The target is a WXG100 family type VII secretion target from Bacillota.

Target sequence: MAQIQISSEDVMAYSKQVDAYANEIRTVFNEIESRMYYVESIWQSPASKHFMEEFQTLNPAMMSYLDTLARFSTYLHQTANLYQENEQCLMSHE

Starting binder sequence: MKEKARELIKLFIKVFKLGIKLLDSEYSDYEGELLDGVDERLDAIYDEAESSDDYGPDEEKFIAYVAEFLALALEFIEILEEAAPSR

Folding the sequences together gives this model.
């Protein structure tokens, strides 16, 4: 089994990557919402209205997920700081 | 975080299934091939989410699956825009 060594720099890079993913997801989802409103404006049937109603439940779920990603990024940032402190402590005291 | 990713994945599956139903009922030229492989991808993401109990490195895979769902949704929107009855 391979041993994986994780540094504070690796954890910080992952935190920034999570932020980048979250921003990209938000941008694409906003585009999807905008285009879906257009489809709603031109496709007026009971089936399309039911679909659009269900589609609208995605917004609060997506916003909740993006908030969770932001909290995960914050957790990773804090974890990187702890690893950095431990690295400095080991270098200074032992 | 696992719970929120699962909730979002479940909602995507529900919405995609309703969209297929809409196309099947109101767009006779609909070709099912657009959504080929979506069920496999949905199942893989769901199975991964069920087997994970922590936040570790697996979260990046869930993020990537959500991004993949959004890419599929953009393709699906193109079909909906073509299928919509008015110009």
């Amino acid at each position: 089994m391979a041993q994986i060594q994780i540094s504070s720099e690796d954890v910080m890079a992952y935190s920034k990557q999570v932020d980048a993913y979250a921003n990209e997801i938000r941008t694409v989802f906003n585009e999807i919402e905008s285009r879906m409103y257009y489809v709603e404006s031109i496709w007026q049937s009971p089936a399309s209205k039911h679909f659009m109603e269900e589609f609208q439940t995605l917004n609060p779920a997506m916003m909740s997920y993006l908030d969770t990603l932001a909290r995960f990024s914050t957790y990773l940032h804090q974890t990187a700081n702890l690893y950095q402190e431990n690295e400095q402590c080991l270098m200074s005291h032992e | 975080m696992k719970e929120k990713a699962r909730e979002l994945i479940k909602l995507f599956i529900k919405v995609f299934k309703l969209g297929i139903k809409l196309l099947d009922s109101e767009y006779s030229d609909y070709e099912g091939e657009l959504l080929d492989g979506v069920d496999e991808r949905l199942d893989a993401i769901y199975d991964e989410a069920e087997s994970s109990d922590d936040y570790g490195p697996d979260e990046e895979k869930f993020i990537a699956y959500v991004a993949e769902f959004l890419a599929l949704a953009l393709e699906f929107i193109e079909i909906l825009e073509e299928a919509a009855p008015s110009r």

All structures and outcomes here are computed predictions, and none has been tested experimentally.

## Trial 1

Changing A to Q at position 83, in the binder's third helix, is expected to hurt. Both side chains rest against the target's W43, but the binder's E26 loses its hydrogen bond to that residue. The longer glutamine may disturb the arrangement around the ring. The starting design remains the template, the best design so far.

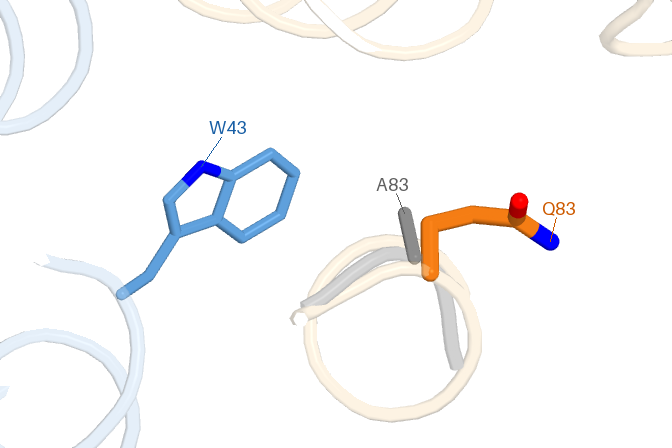
A to Q at position 83 beside the target's W43, with the old side chain gray, the new one orange and target residues blue. Each close-up shows one of several predicted models, with close polar atoms joined by dashes; the text counts only contacts that most of the models share.

## Trial 2

Four changes come together: K to R at position 14, E to K at 26, F to L at 62 and A to D at 83. The predicted effect is strongly negative. The binder can no longer be placed reliably, so only the old contacts offer clues. Its E26 hydrogen-bonds to the target's W43 and S45, and lysine cannot accept such bonds. That is a plausible cause, though the other changes may contribute.

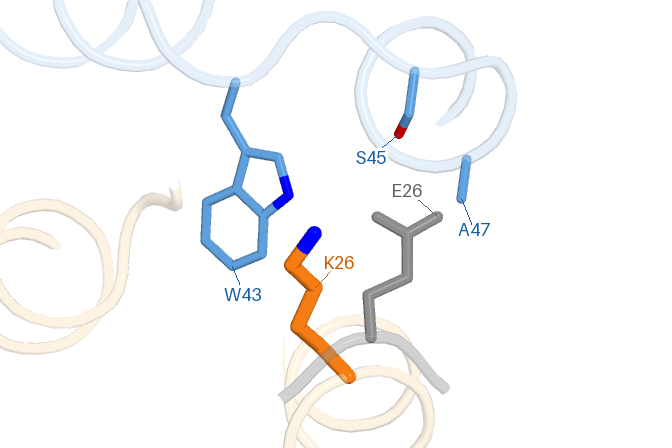
E to K at position 26, with the target's W43, S45 and A47.

## Trial 3

This variant has K to A at position 4, A to V at 5, L to M at 11 and L to K at 22. It underperforms badly in silico, and its position on the target is uncertain. In the template, L22 lies against the target's W43, A47, S48 and F51, a largely nonpolar patch where a charge is probably costly. Alanine at 4 also cannot make lysine's hydrogen bond to the target's S64.

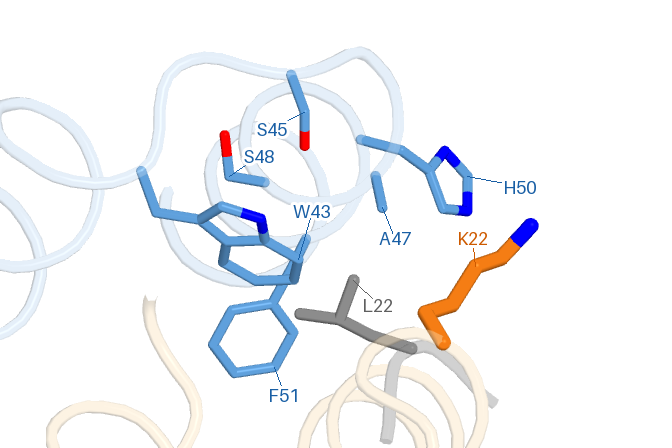
L to K at position 22, with the target's W43, A47, S48 and F51.

## Trial 4

With L to Y at position 22, E to D at 26, E to L at 59 and I to W at 63, the binder is predicted to bind much more weakly. No dependable arrangement emerges. Large rings replace leucine at the target's W43 patch and isoleucine at its Y21 and L69, while aspartate shortens the reach toward W43 and S45. Either crowding or lost hydrogen bonds could be responsible.

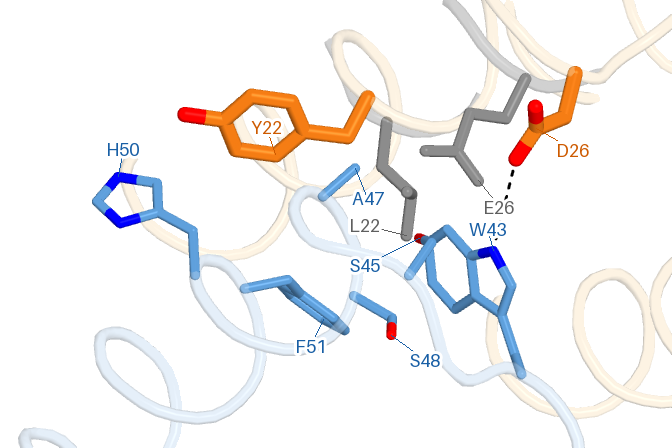
L to Y at position 22 and E to D at 26, with the target's W43, S45, A47 and F51.

## Trial 5

A single change in the third helix, E to I at position 59, is predicted to stabilize the complex. Glutamate only grazes the target's Y14, Y65 and L69, whereas isoleucine settles against its F72. This aromatic and aliphatic neighborhood probably suits a hydrocarbon side chain better than a charge with no partner. The variant becomes the template.

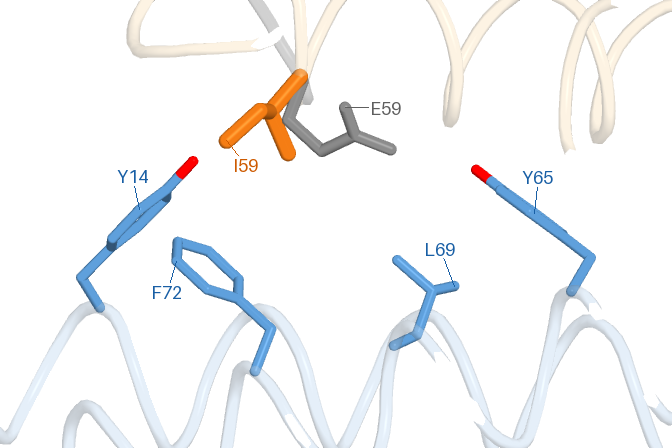
E to I at position 59, with the target's Y14, Y65, L69 and F72.

## Trial 6

In the first helix, F to Y at position 12 is expected to hurt considerably. Phenylalanine contacts the target's L58 and M62, but tyrosine keeps only L58. The sole chemical difference is a hydroxyl, which likely finds little room or no hydrogen-bonding partner in these nonpolar surroundings.

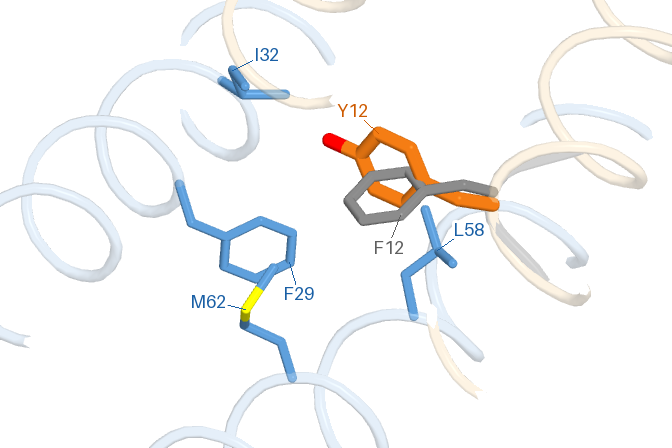
F to Y at position 12, with the target's F29, I32, L58 and M62.

## Trial 7

The changes are K to H at position 14, L to Y at 23, E to R at 26 and A to Y at 84. Together they are predicted to destabilize the complex greatly. The salt bridge to the target's E54 becomes a hydrogen bond, Y23 drifts from its W43, and R26 loses the bonds to W43 and S45. The binder's Y84 still meets the target's I42 and W43. New nonpolar contacts elsewhere apparently cannot offset the losses.

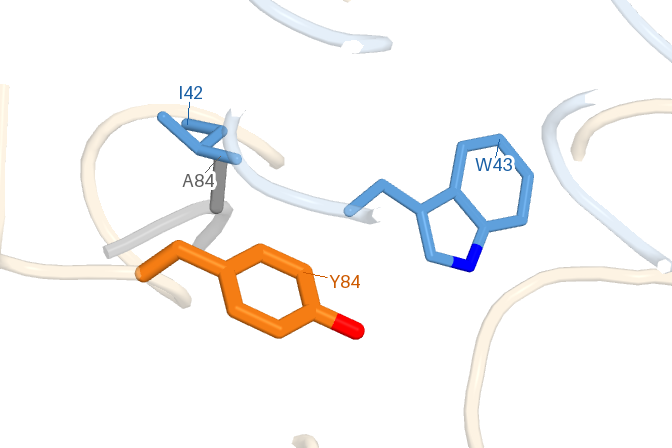
A to Y at position 84, with the target's I42 and W43 and the old binder overlaid on the new pose.

## Trial 8

Here E to L at position 26, I to E at 59, F to M at 62 and I to W at 63 have a large negative predicted effect. The binder's W63 reaches the target's Y14, V18 and Y21, adding a hydrogen bond to Y21 that involves the backbone, but leaves L69. Meanwhile, L26 touches the target's W43 without hydrogen bonding, and restoring E59 gives up F72. A wider reach at one position does not guarantee a better interface.

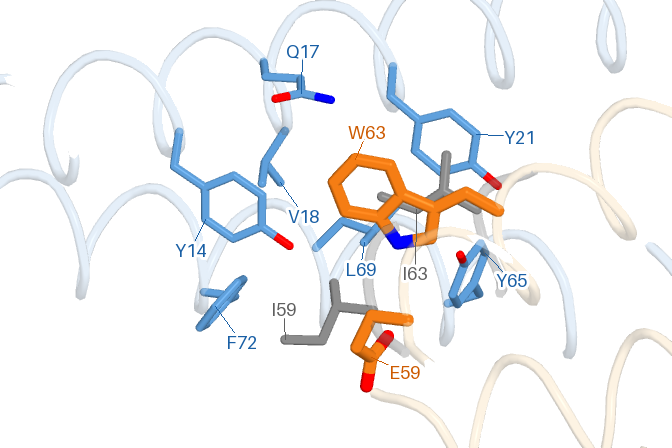
I to W at position 63 and I to E at 59, with the target's Y14, V18, Y21, L69 and F72.

## Trial 9

Combining K to L at position 4, F to Y at 12, E to S at 60 and E to Q at 81 is predicted to weaken binding sharply. The binder's placement is unresolved. Tyrosine at 12 is already unfavorable alone and may suffice to explain this. The variant also removes the groups that hydrogen-bond to the target's S64 and form a salt bridge with its R35.

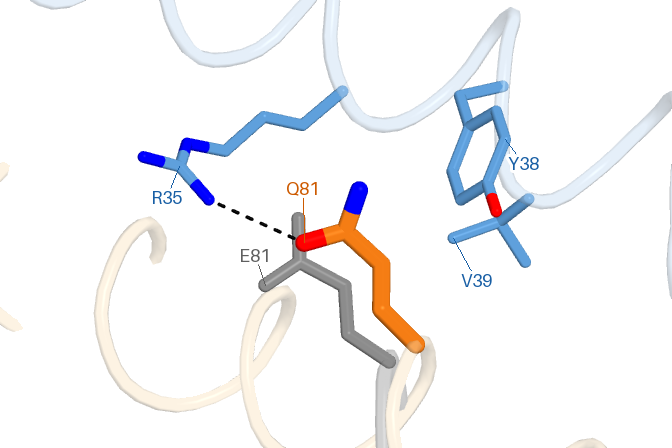
E to Q at position 81, with the target's R35, Y38 and V39.

## Trial 10

A variant with K to Q at position 4, L to V at 18, A to E at 64 and P to E at 85 outperforms the template in silico. The binder's Q4 keeps the hydrogen bond to the target's S64 and adds one to T68, as suits an amide between hydroxyls. Its V18 trades the target's H50 for F51, and E85 leaves I42 to hydrogen-bond with Y38. The binder's E64 makes no lasting contact. The new hydrogen bonds may explain the gain, but no change is tested alone. All four enter the template.

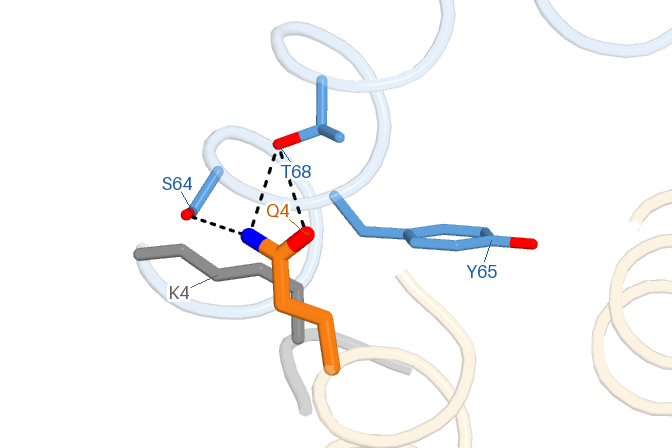
K to Q at position 4, with the target's S64, Y65 and T68.

## Trial 11

Next come Q to P at position 4, L to F at 70, L to V at 74 and R to K at 87, which are expected to hurt substantially. Proline loses the hydrogen bonds to the target's S64 and T68 and may distort the first helix. In the third helix, F70 loses the target's F29, and the shorter V74 no longer reaches V28 or I32. Both leucines may simply fit this nonpolar surface better.

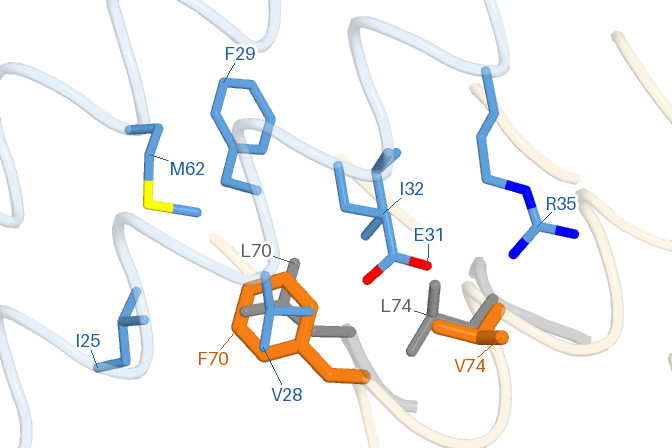
L to F at position 70 and L to V at 74, with the target's I25, V28, F29 and I32.

## Trial 12

The binder is predicted to bind far more weakly with L to I at position 8, F to L at 62, E to Q at 78 and E to Q at 81. Its I8 keeps leucine's partners, the target's A61, M62 and Y65. Both glutamines touch the target's R35, but the salt bridge from 81 becomes a neutral hydrogen bond. Lost charge attraction may matter, although the contacts do not fully explain so large a drop.

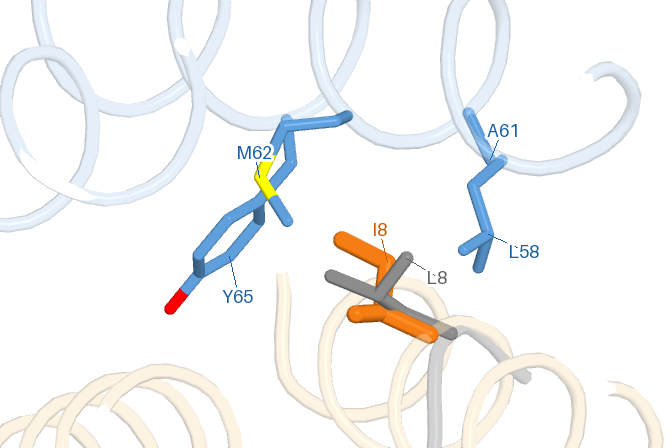
L to I at position 8, with the target's A61, M62 and Y65.

## Trial 13

On its own, I to L at position 63 underperforms in silico. Leucine keeps the contacts with the target's Y21 and L69 and even adds Y65, so the contacts do not account for the result. Isoleucine's branching near the backbone may fit the site better.

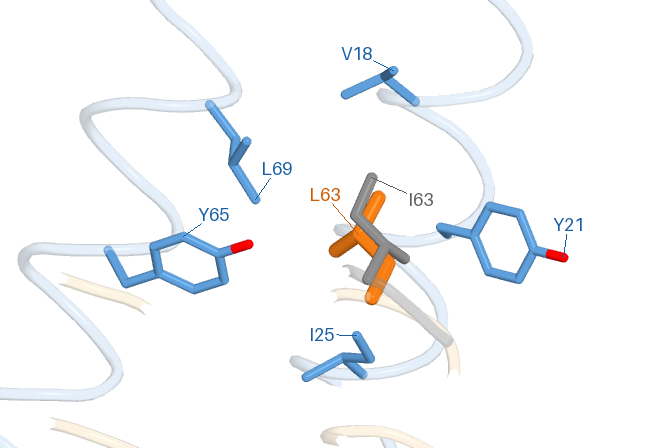
I to L at position 63, with the target's Y21, Y65 and L69.

## Trial 14

This trial joins L to V at position 22, E to A at 26, E to L at 60 and V to T at 66. The predicted effect is negative and large. The smaller V22 loses the target's S48 and F51, and A26 lets go of W43 and S45. The binder's L60 spreads across the target's Y14, Q17, V18 and Y21, and T66 hydrogen-bonds to Y65. These gains seem insufficient to replace the hold around W43.

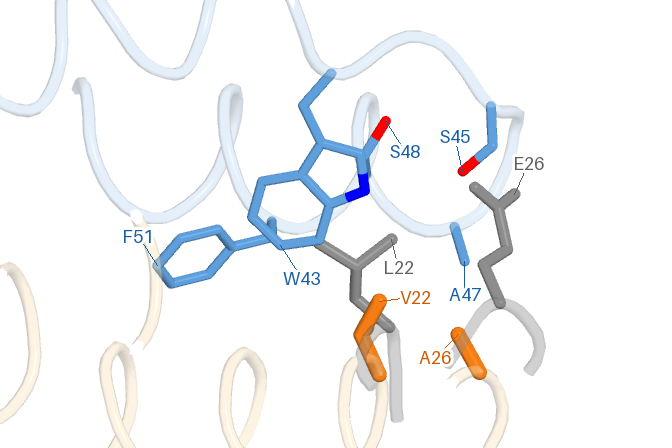
L to V at position 22 and E to A at 26, with the target's W43, S45, S48 and F51.

## Trial 15

Changing V to F at position 18 is predicted to destabilize the complex markedly. The ring adds the target's H50 to the existing F51 and E54 contacts, but neighbors along the first helix suffer. The binder's K14 loses its salt bridge to E54, L22 loses S48, and E26 loses its hydrogen bond to S45. Since leucine and valine both preserve those interactions, the bulkier ring probably displaces the helix.

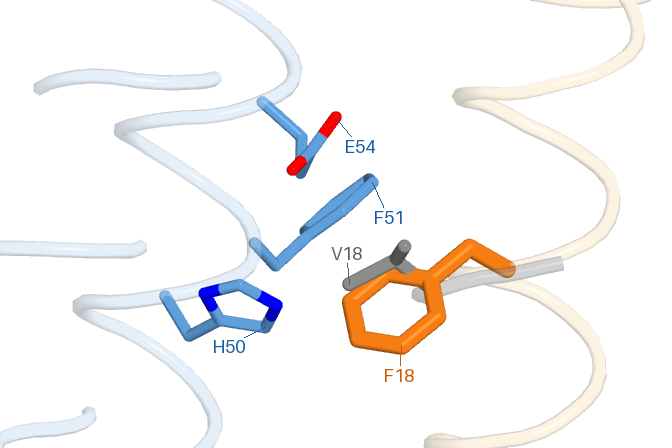
V to F at position 18, with the target's H50, F51 and E54.

## Trial 16

Together, L to W at position 22, L to F at 74, A to V at 84 and E to D at 85 are expected to hurt. The binder's W22 retains all of leucine's partners, so that site can apparently hold a large ring. However, F74 trades the target's V28 for R35, and the shorter D85 loses the hydrogen bond to Y38. The added contact from V84 to the target's V39 evidently does not compensate.

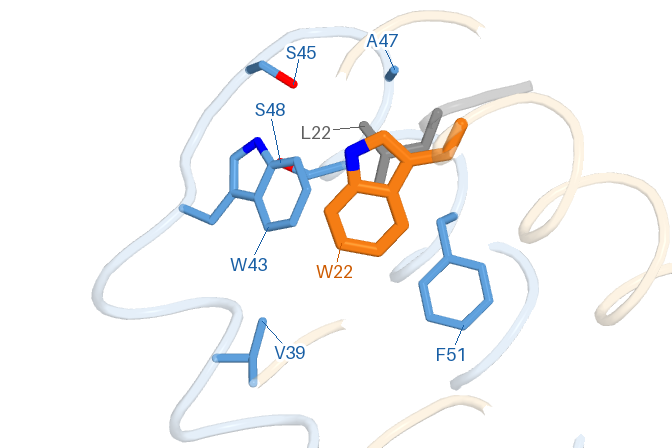
L to W at position 22, with the target's W43, A47, S48 and F51.

## Trial 17

With A to T at position 5, F to H at 62, E to S at 78 and A to I at 84, the variant is predicted to bind more weakly. The binder's T5 only brushes the target's Y65, S78 gains a hydrogen bond to R35, and I84 keeps I42 and W43. Elsewhere, the binder's V15 and V18 lose the target's F51 while F16 gains it. This suggests a shift of the first helix, with no single change clearly responsible.

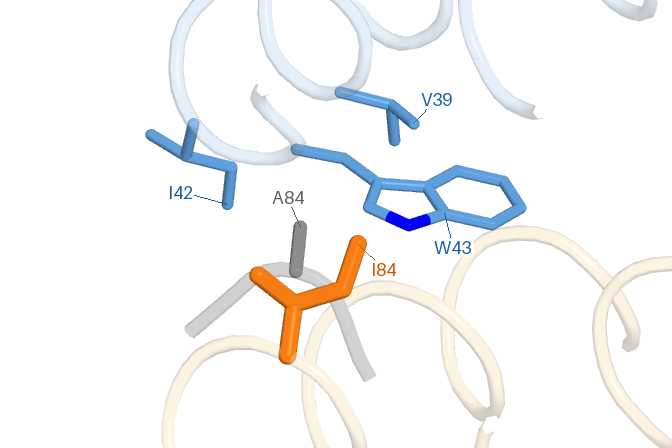
A to I at position 84, with the target's V39, I42 and W43.

## What the predictions favor

The best design is the template from trial 10. It carries Q4, V18, I59, E64 and E85, has a confidently modelled interface, and is predicted to bind much more tightly than the starting design.

Final sequence: MKEQARELIKLFIKVFKVGIKLLDSEYSDYEGELLDGVDERLDAIYDEAESSDDYGPDIEKFIEYVAEFLALALEFIEILEEAAESR

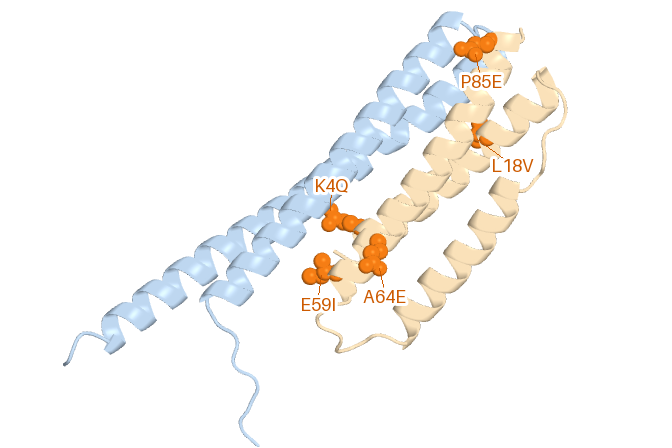
The final complex, with the target pale blue, the binder pale orange and side chains that differ from the start as orange spheres.

The predictions favor two binder helices with closely fitted nonpolar faces. On the first, L8, F12, V15, V18 and L22 cover the target from Y65 back to W43. On the third, I59 meets the target's F72, I63 meets Y21 and L69, and V66, L70, L74, I77 and L80 follow the surface from I25 to M36. Single changes support phenylalanine over tyrosine at 12, valine over phenylalanine at 18, isoleucine over glutamate at 59, isoleucine over leucine at 63 and alanine over glutamine at 83.

Around this core, the favored polar side chains have specific target partners: Q4 with S64 and T68, K14 with E54, E26 with W43 and S45, E81 with R35, and E85 with Y38. Their support comes from combined changes and is less direct, though every variant that replaces E26 fares much worse in silico.

The predictions argue against putting charges or hydroxyls into the nonpolar core, shortening or neutralizing the polar partners, and adding bulk that gains a local contact at the expense of its neighbors.